# Editing a minibinder against a Thermoprotei nucleotidyl transferase domain

The surface this binder covers combines a helix bearing both charged and greasy side chains, a loop with an exposed phenylalanine and aspartate, and an aromatic patch near the N-terminus. It belongs to a polymerase nucleotidyl transferase domain-containing protein from Thermoprotei.

Target sequence: MSSWVKFRFSHLRRWKEYTEKVAKAVRDLEPNAEVYVIGGVAEDRITVLSDIDILIVIKRKLNNKERKRLRVEILLRAMDAYELPFDAPVEIHLENEDEAKRFFELSKKVIRIS

Starting binder, 71 residues in a three-helix fold: SFFVRLLRRLGGHPPPATGAEVYESAIEALDRWSAAIEDLDISPDSRRRLRAKLDEQRRIYAELLRRERAA

A model of the two together, with the target as the first chain:
Amino acid sequence: MSSWVKFRFSHLRRWKEYTEKVAKAVRDLEPNAEVYVIGGVAEDRITVLSDIDILIVIKRKLNNKERKRLRVEILLRAMDAYELPFDAPVEIHLENEDEAKRFFELSKKVIRIS
Amino acid sequence: SFFVRLLRRLGGHPPPATGAEVYESAIEALDRWSAAIEDLDISPDSRRRLRAKLDEQRRIYAELLRRERAA
Repeated sequence: MSSWVKFRFSHLRRWKEYTEKVAKAVRDLEPNAEVYVIGGVAEDRITVLSDIDILIVIKRKLNNKERKRLRVEILLRAMDAYELPFDAPVEIHLENEDEAKRFFELSKKVIRIS
Repeated sequence: SFFVRLLRRLGGHPPPATGAEVYESAIEALDRWSAAIEDLDISPDSRRRLRAKLDEQRRIYAELLRRERAA
């Protein structure tokens, strides 16, 4: 098994731990937000190319500038306060309630984290 | 992660057989991130912390790349 494949799966098997770290960071910064795992992890179709897709449903509107800033602040908090690895293969989807509808409509399964 | 997203934007999956190409792409992505964070509207403290993390990760991948090339 190549070193790249081992590297990828060492992170992907920890997806529950990583999503909990992100959820704690979100709770600190946006206490009313909801956090879900979606995509291949939620639908049990993980490959070596998978991300851990995290949907964060924010209870307010954000412009693009605020969205970029909040994404960075969530990741920094998760890394600094909750020890999320910098290279953890997480992808954060920050959506308001209206934007989140397409993720729920397109997903066969979602997993609520908080 | 931004790493996987950047590889997808380049139109393909990384070859599964070599670590060197993965580390080269990761370093390129980190360099793009380092330039991009200067335009983010974040506090000076958050920018400093993010720079430090990017620099450390670059060091790690540069060493891993060096080892892969030497093997």

Binder helix 3 runs past target E73, L76, M79 and D80 and on to the loop carrying F86 and D87. Helix 2 reaches target W4 and F86, while helix 1 meets target D51 and F86.

All structures and effects described here are computed, with each design judged at its predicted interface rather than measured. Every edit is to the binder, and each mutant is built on and compared with the reference, the best design so far.

## S46K

Problem: What happens when S46, in binder helix 3, becomes lysine?

Solution: S46K is predicted to diminish binding sharply. The serine hydrogen-bonds to target E73, whereas the mutant has no reliable placement on the target. Lysine complements glutamate in charge, but may be too long for this spot.

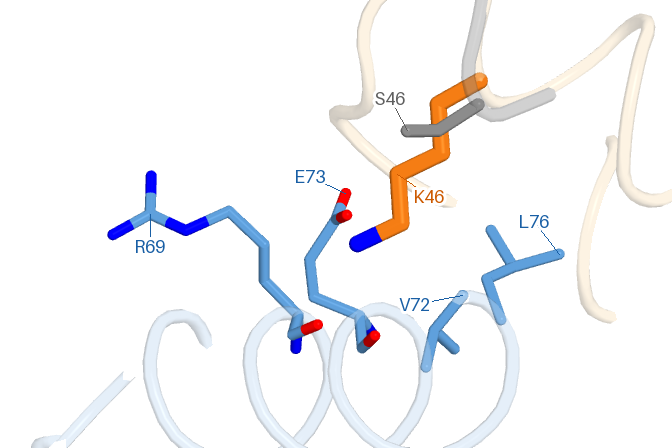
S46K laid onto the earlier pose near target R69, V72, E73 and L76, with the old side chain gray, the new one orange and target residues blue. Dashes in these pictures mark polar contacts in a single prediction; the discussion ignores those that don't recur across predictions.

## K53L

Problem: How does leucine fare in place of K53, further along helix 3?

Solution: Predicted binding is much weaker. The lysine rests against target L76, M79 and F86 and forms a salt bridge with D80. The mutant's pose is uncertain, but a plausible explanation is that leucine offers the acid no polar partner.

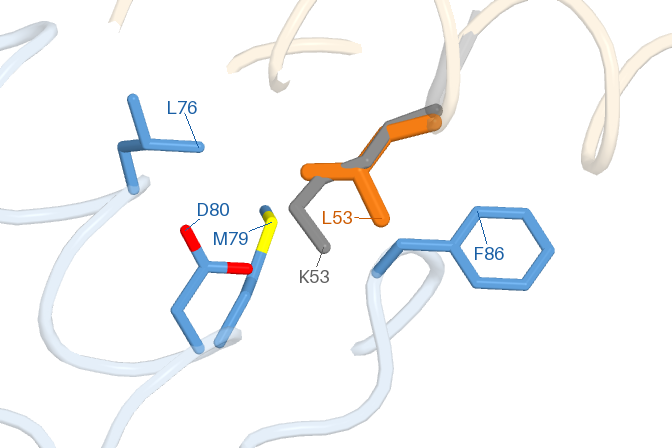
K53L beside target L76, M79, D80 and F86.

## G19M, I42Q, R49I and K53Y

Problem: What do these edits to helix 2, the following loop and helix 3 do together?

Solution: The mutant underperforms badly in silico, with no convincing docked structure. In the reference, G19 grazes target S3, I42 contacts R69 and V72, and both R49 and K53 pair with target D80. Removing those positive charges could be costly, though no edit can be singled out.

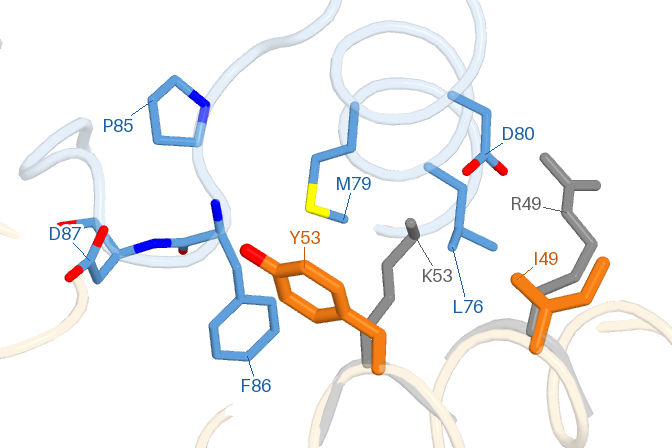
K53Y and R49I laid onto the earlier pose near target L76, M79, D80 and F86.

## S46I

Problem: What does isoleucine do at position 46?

Solution: S46I is expected to hurt. It touches target E73 but cannot keep serine's hydrogen bond. Binder I42 also loses target V72, and F3 replaces F2 against target F86. Taken with the lysine result, this suggests the site prefers a small polar side chain.

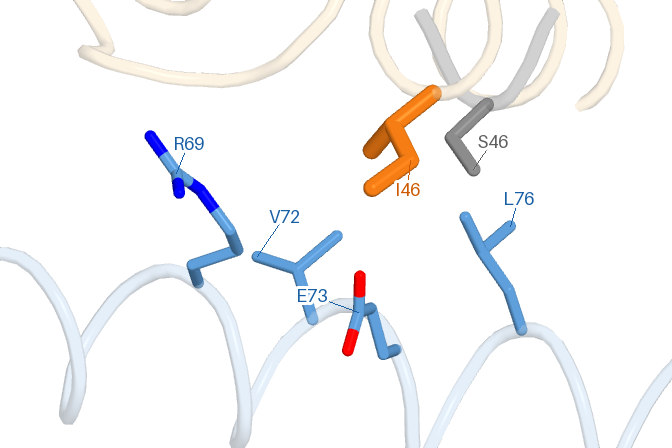
S46I among target R69, V72, E73 and L76.

## K53H

Problem: How does histidine compare with lysine at position 53?

Solution: K53H outperforms the starting design in silico and becomes the reference. Histidine keeps the packing on target M79 and F86, and a hydrogen bond to D80 replaces the salt bridge. Its contact with target L76 is gone, as is that of binder F2 with F86. The compact ring may suit a site with both greasy and acidic neighbours, offering a polar group that leucine lacks.

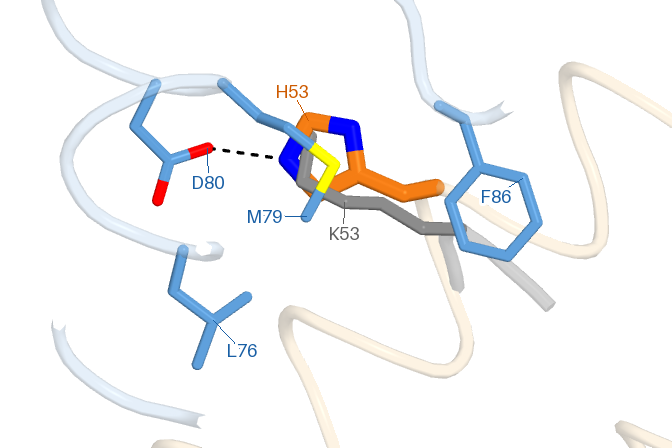
K53H with target L76, M79, D80 and F86.

## V4Q, S46A, Q57N and E63A

Problem: What follows from changing V4 in helix 1 along with three residues in helix 3?

Solution: Predicted binding is weaker. A46 only brushes target E73 and L76, giving up the hydrogen bond. The shorter N57 keeps target F86 but misses D87, and binder Y61 stops packing on D87 too. Q4 skims target R8 where valine had no stable contact, and position 63 stays uninvolved. The losses at E73 and D87 are plausible causes, but cannot be separated.

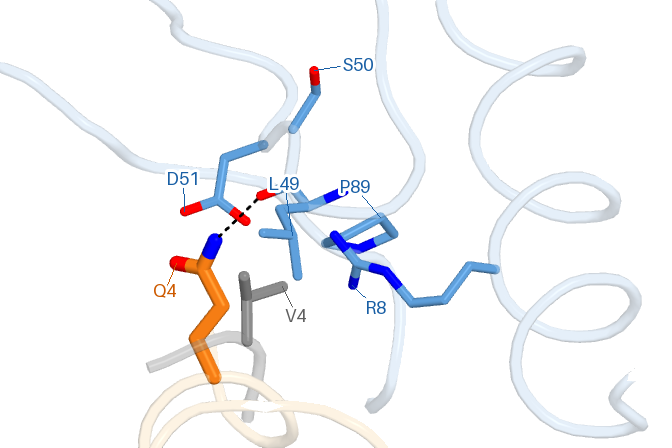
V4Q near target R8, D51 and P89.

## R8W, P16L, I42L and Q57L

Problem: How does the binder respond to a tryptophan in helix 1 and leucines in the loops and helix 3?

Solution: Together they are predicted to diminish binding greatly, and the complex cannot be modelled with confidence. In the reference, P16 sits on target W4, I42 on V72, and Q57 on F86 and D87, while binder R8 has no lasting partner. Which edit matters most is unresolved.

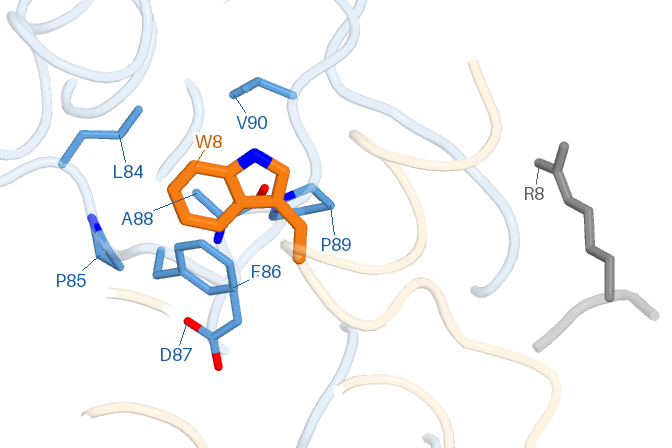
R8W laid onto the earlier pose near target F86, D87, A88 and P89.

## L54I

Problem: What changes when L54 in helix 3 becomes its isomer, isoleucine?

Solution: Predicted binding is about the same, so the reference keeps leucine. Either hydrophobic side chain contacts target F86. Binder G19 loses a backbone hydrogen bond to target S3, with little apparent effect.

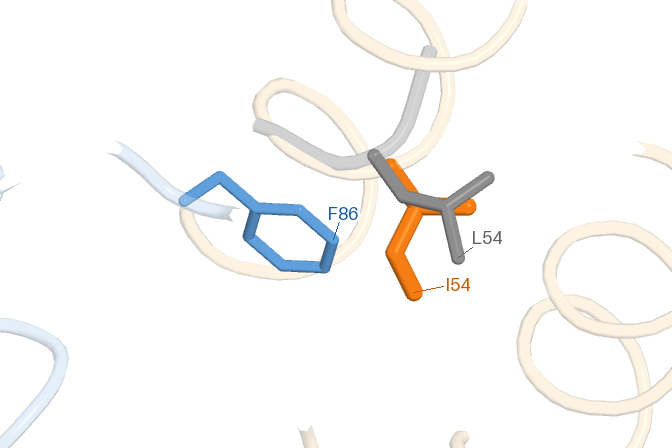
L54I against target F86.

## A26L

Problem: What is the effect of enlarging A26, in helix 2, to leucine?

Solution: A26L is predicted to boost binding and joins K53H in the reference. Alanine has no consistent target contact, but leucine reaches target F7, probably covering exposed hydrophobic surface. Elsewhere, binder R49 gains a salt bridge with target E73, which may contribute.

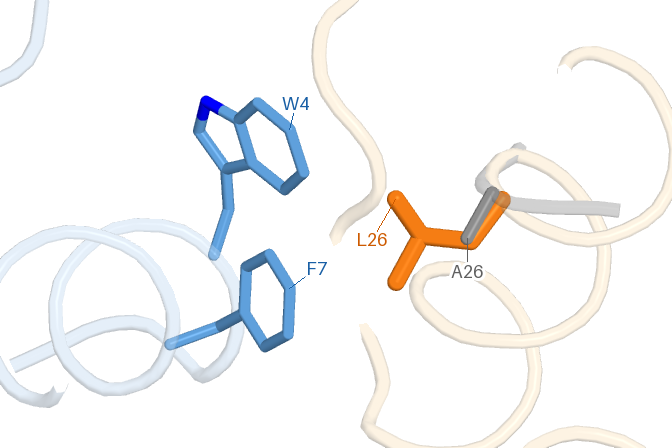
A26L beside target W4 and F7.

## Y61F

Problem: What happens when Y61 in helix 3 becomes phenylalanine?

Solution: Y61F underperforms by a wide margin in silico. The ring still lies against target F7 and D87, but without a hydroxyl it cannot hydrogen-bond to D87. The bridge from binder R49 to target E73 also disappears. Since the ring's contacts survive, the hydroxyl looks important.

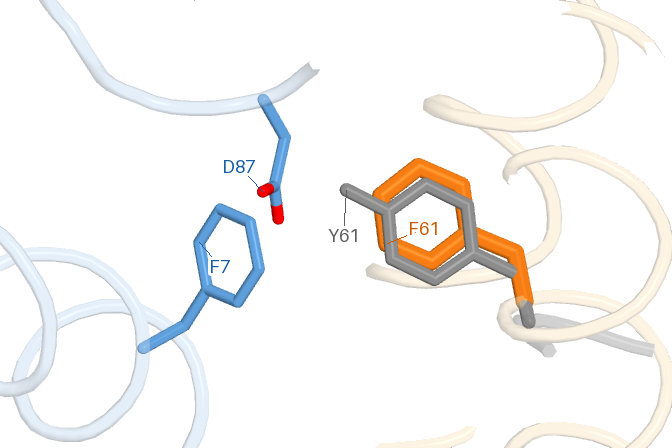
Y61F with target F7 and D87.

## L26Y

Problem: How does tyrosine compare with leucine at position 26?

Solution: L26Y is expected to hurt considerably. Leucine packs against target F7, whereas tyrosine only grazes W4 and F7. Binder V22 loses its packing on target S3 and F7, and G19 its backbone hydrogen bond to S3. The larger ring seems to fit poorly and unsettle its neighbours.

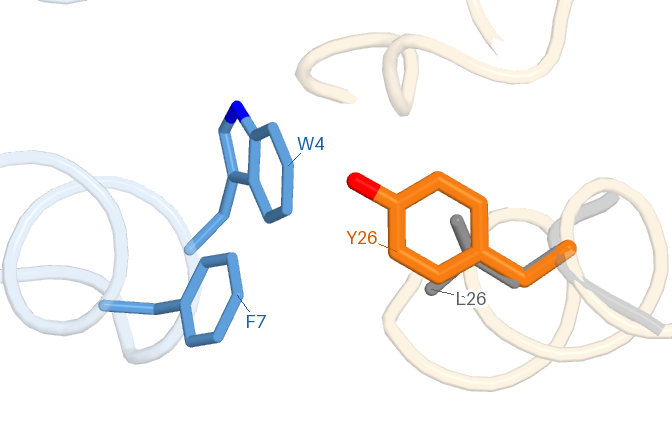
L26Y near target W4 and F7, with the old binder laid onto the new pose.

## V22E, L26F, L50Y and Y61L

Problem: What comes of combining these edits across helices 2 and 3?

Solution: Predicted binding is far weaker, and no trustworthy pose emerges. In the reference, V22 covers target S3, W4 and F7, L26 meets F7, L50 meets L76, and Y61 bonds to D87. A charge beside aromatic rings, added bulk or the missing hydroxyl could each be responsible.

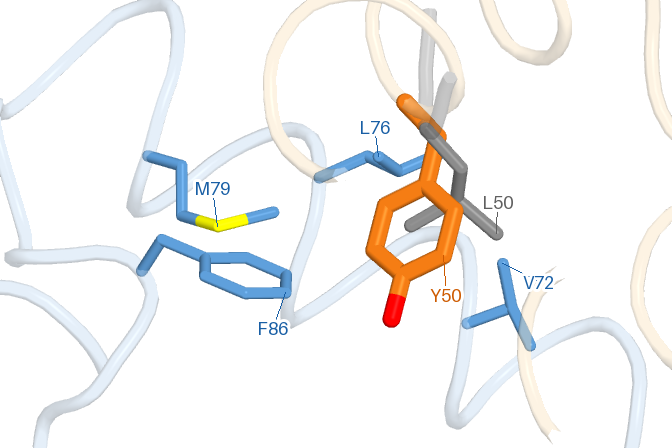
L50Y near target V72, L76, M79 and F86.

## S1N, V22M, W33T and S43T

Problem: What results from editing the N-terminus, two helix 2 positions and the loop before helix 3?

Solution: This mutant outperforms the reference in silico, and all four edits carry forward. M22 covers target S3, W4 and F7, as valine did. N1 trades a backbone hydrogen bond to target E91 for light touches on L75, F86, A88, V90 and E91. T33 and T43 skim target F86 and R69 respectively, where their predecessors had no steady contact, and binder G19 loses its bond to target S3. These contacts do not clearly explain the gain, and no single edit can claim it.

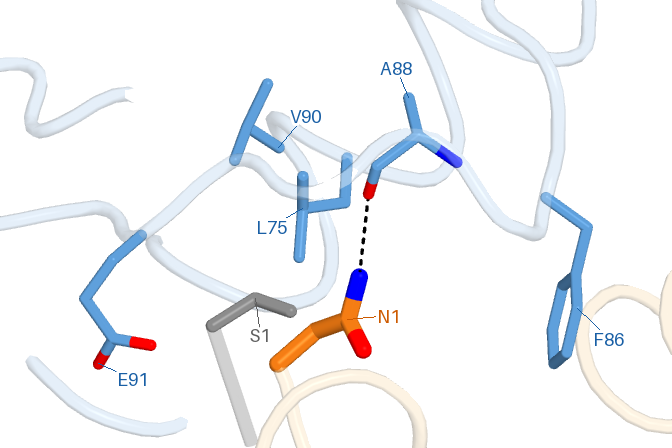
S1N near target L75, F86, A88, V90 and E91.

## V4L

Problem: What does leucine do in place of V4 in helix 1?

Solution: Predicted binding is essentially unchanged, and valine stays. Valine now rests on target P89, and leucine does likewise, so the extra carbon appears to add little.

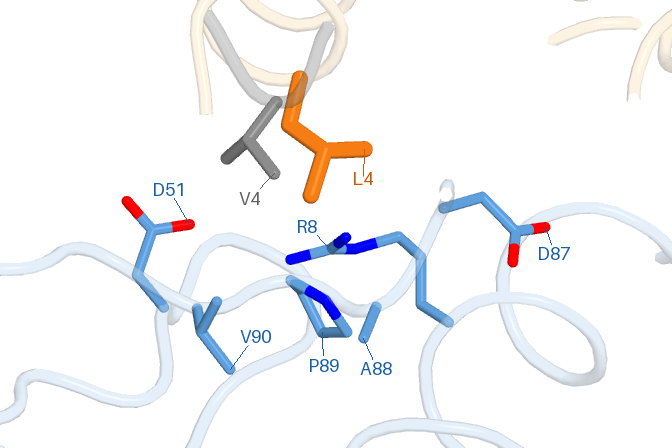
V4L near target R8, D51 and P89.

## L26P

Problem: How does proline fare at position 26?

Solution: L26P is predicted to diminish binding severely. Proline contacts target W4 instead of F7, and the binder shifts. Its F3 leaves target F86 and D87, and its V4 leaves P89. New contacts from binder F2 to target D87 and from R5 to D51 do not compensate. Proline lacks a backbone NH and may distort helix 2.

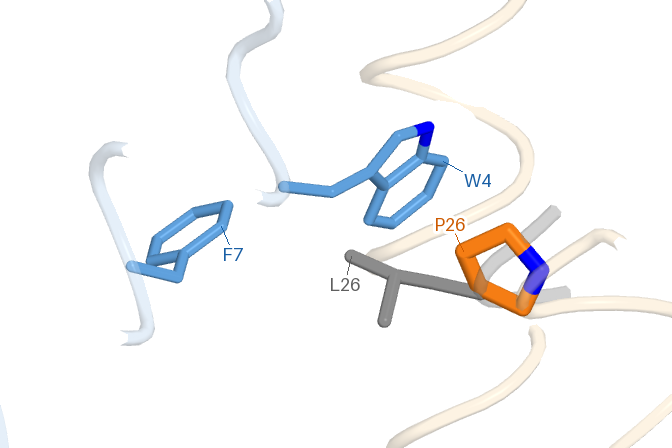
L26P beside target W4 and F7.

## Y61H

Problem: What happens with histidine at position 61?

Solution: Y61H underperforms heavily in silico. Tyrosine contacts target F7 and hydrogen-bonds to D87, but histidine holds no stable contact. Binder F3 and Q57 also lose target D87, and L26 loses F7. Histidine can form hydrogen bonds, but is probably too short to stand in for tyrosine here.

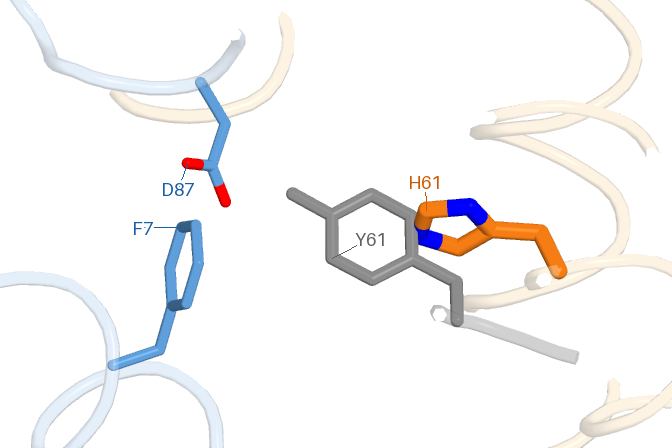
Y61H near target F7 and D87.

## The resulting design

The best design carries S1N, V22M, A26L, W33T, S43T and K53H. Its interface is confidently modelled, and its predicted binding is far stronger than the starting binder's.

Final sequence: NFFVRLLRRLGGHPPPATGAEMYESLIEALDRTSAAIEDLDITPDSRRRLRAHLDEQRRIYAELLRRERAA

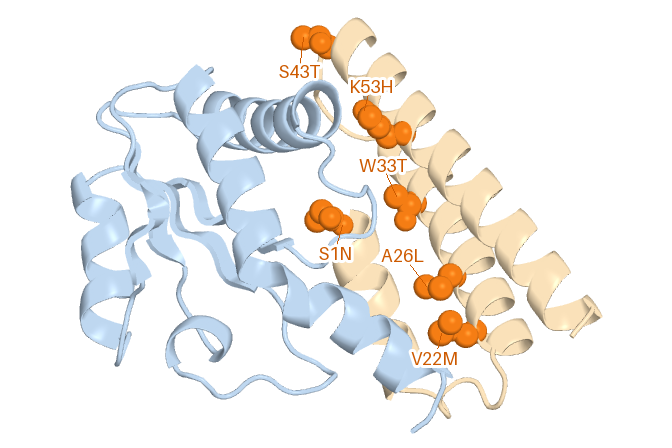
The final complex, with the target pale blue, the binder pale orange and side chains that differ from the start as orange spheres.

## What this target wants from a binder

The predictions favor hydrophobic cover for the target's exposed rings. Binder M22 and L26 meet target F7, while L7, P16 and M22 meet W4. Target F86 is surrounded by binder F3, L30, H53, L54 and Q57, and binder I42 and L50 cover target V72 and L76. Leucine is the preferred residue among those tried at 26, whereas isoleucine at 54 and leucine at 4 are tolerated.

They also favor well-placed polar partners for the target's acids: a small serine at 46 for E73, histidine at 53 for D80, and tyrosine at 61 for D87. In the final model, salt bridges link binder R49 to target E73 and D80, R5 to E91, R8 to D51, and D41 to R69, though none of these binder residues was edited alone.

The substitutions the predictions advise against are lysine or isoleucine at 46, leucine at 53, tyrosine or proline at 26, and phenylalanine or histidine at 61.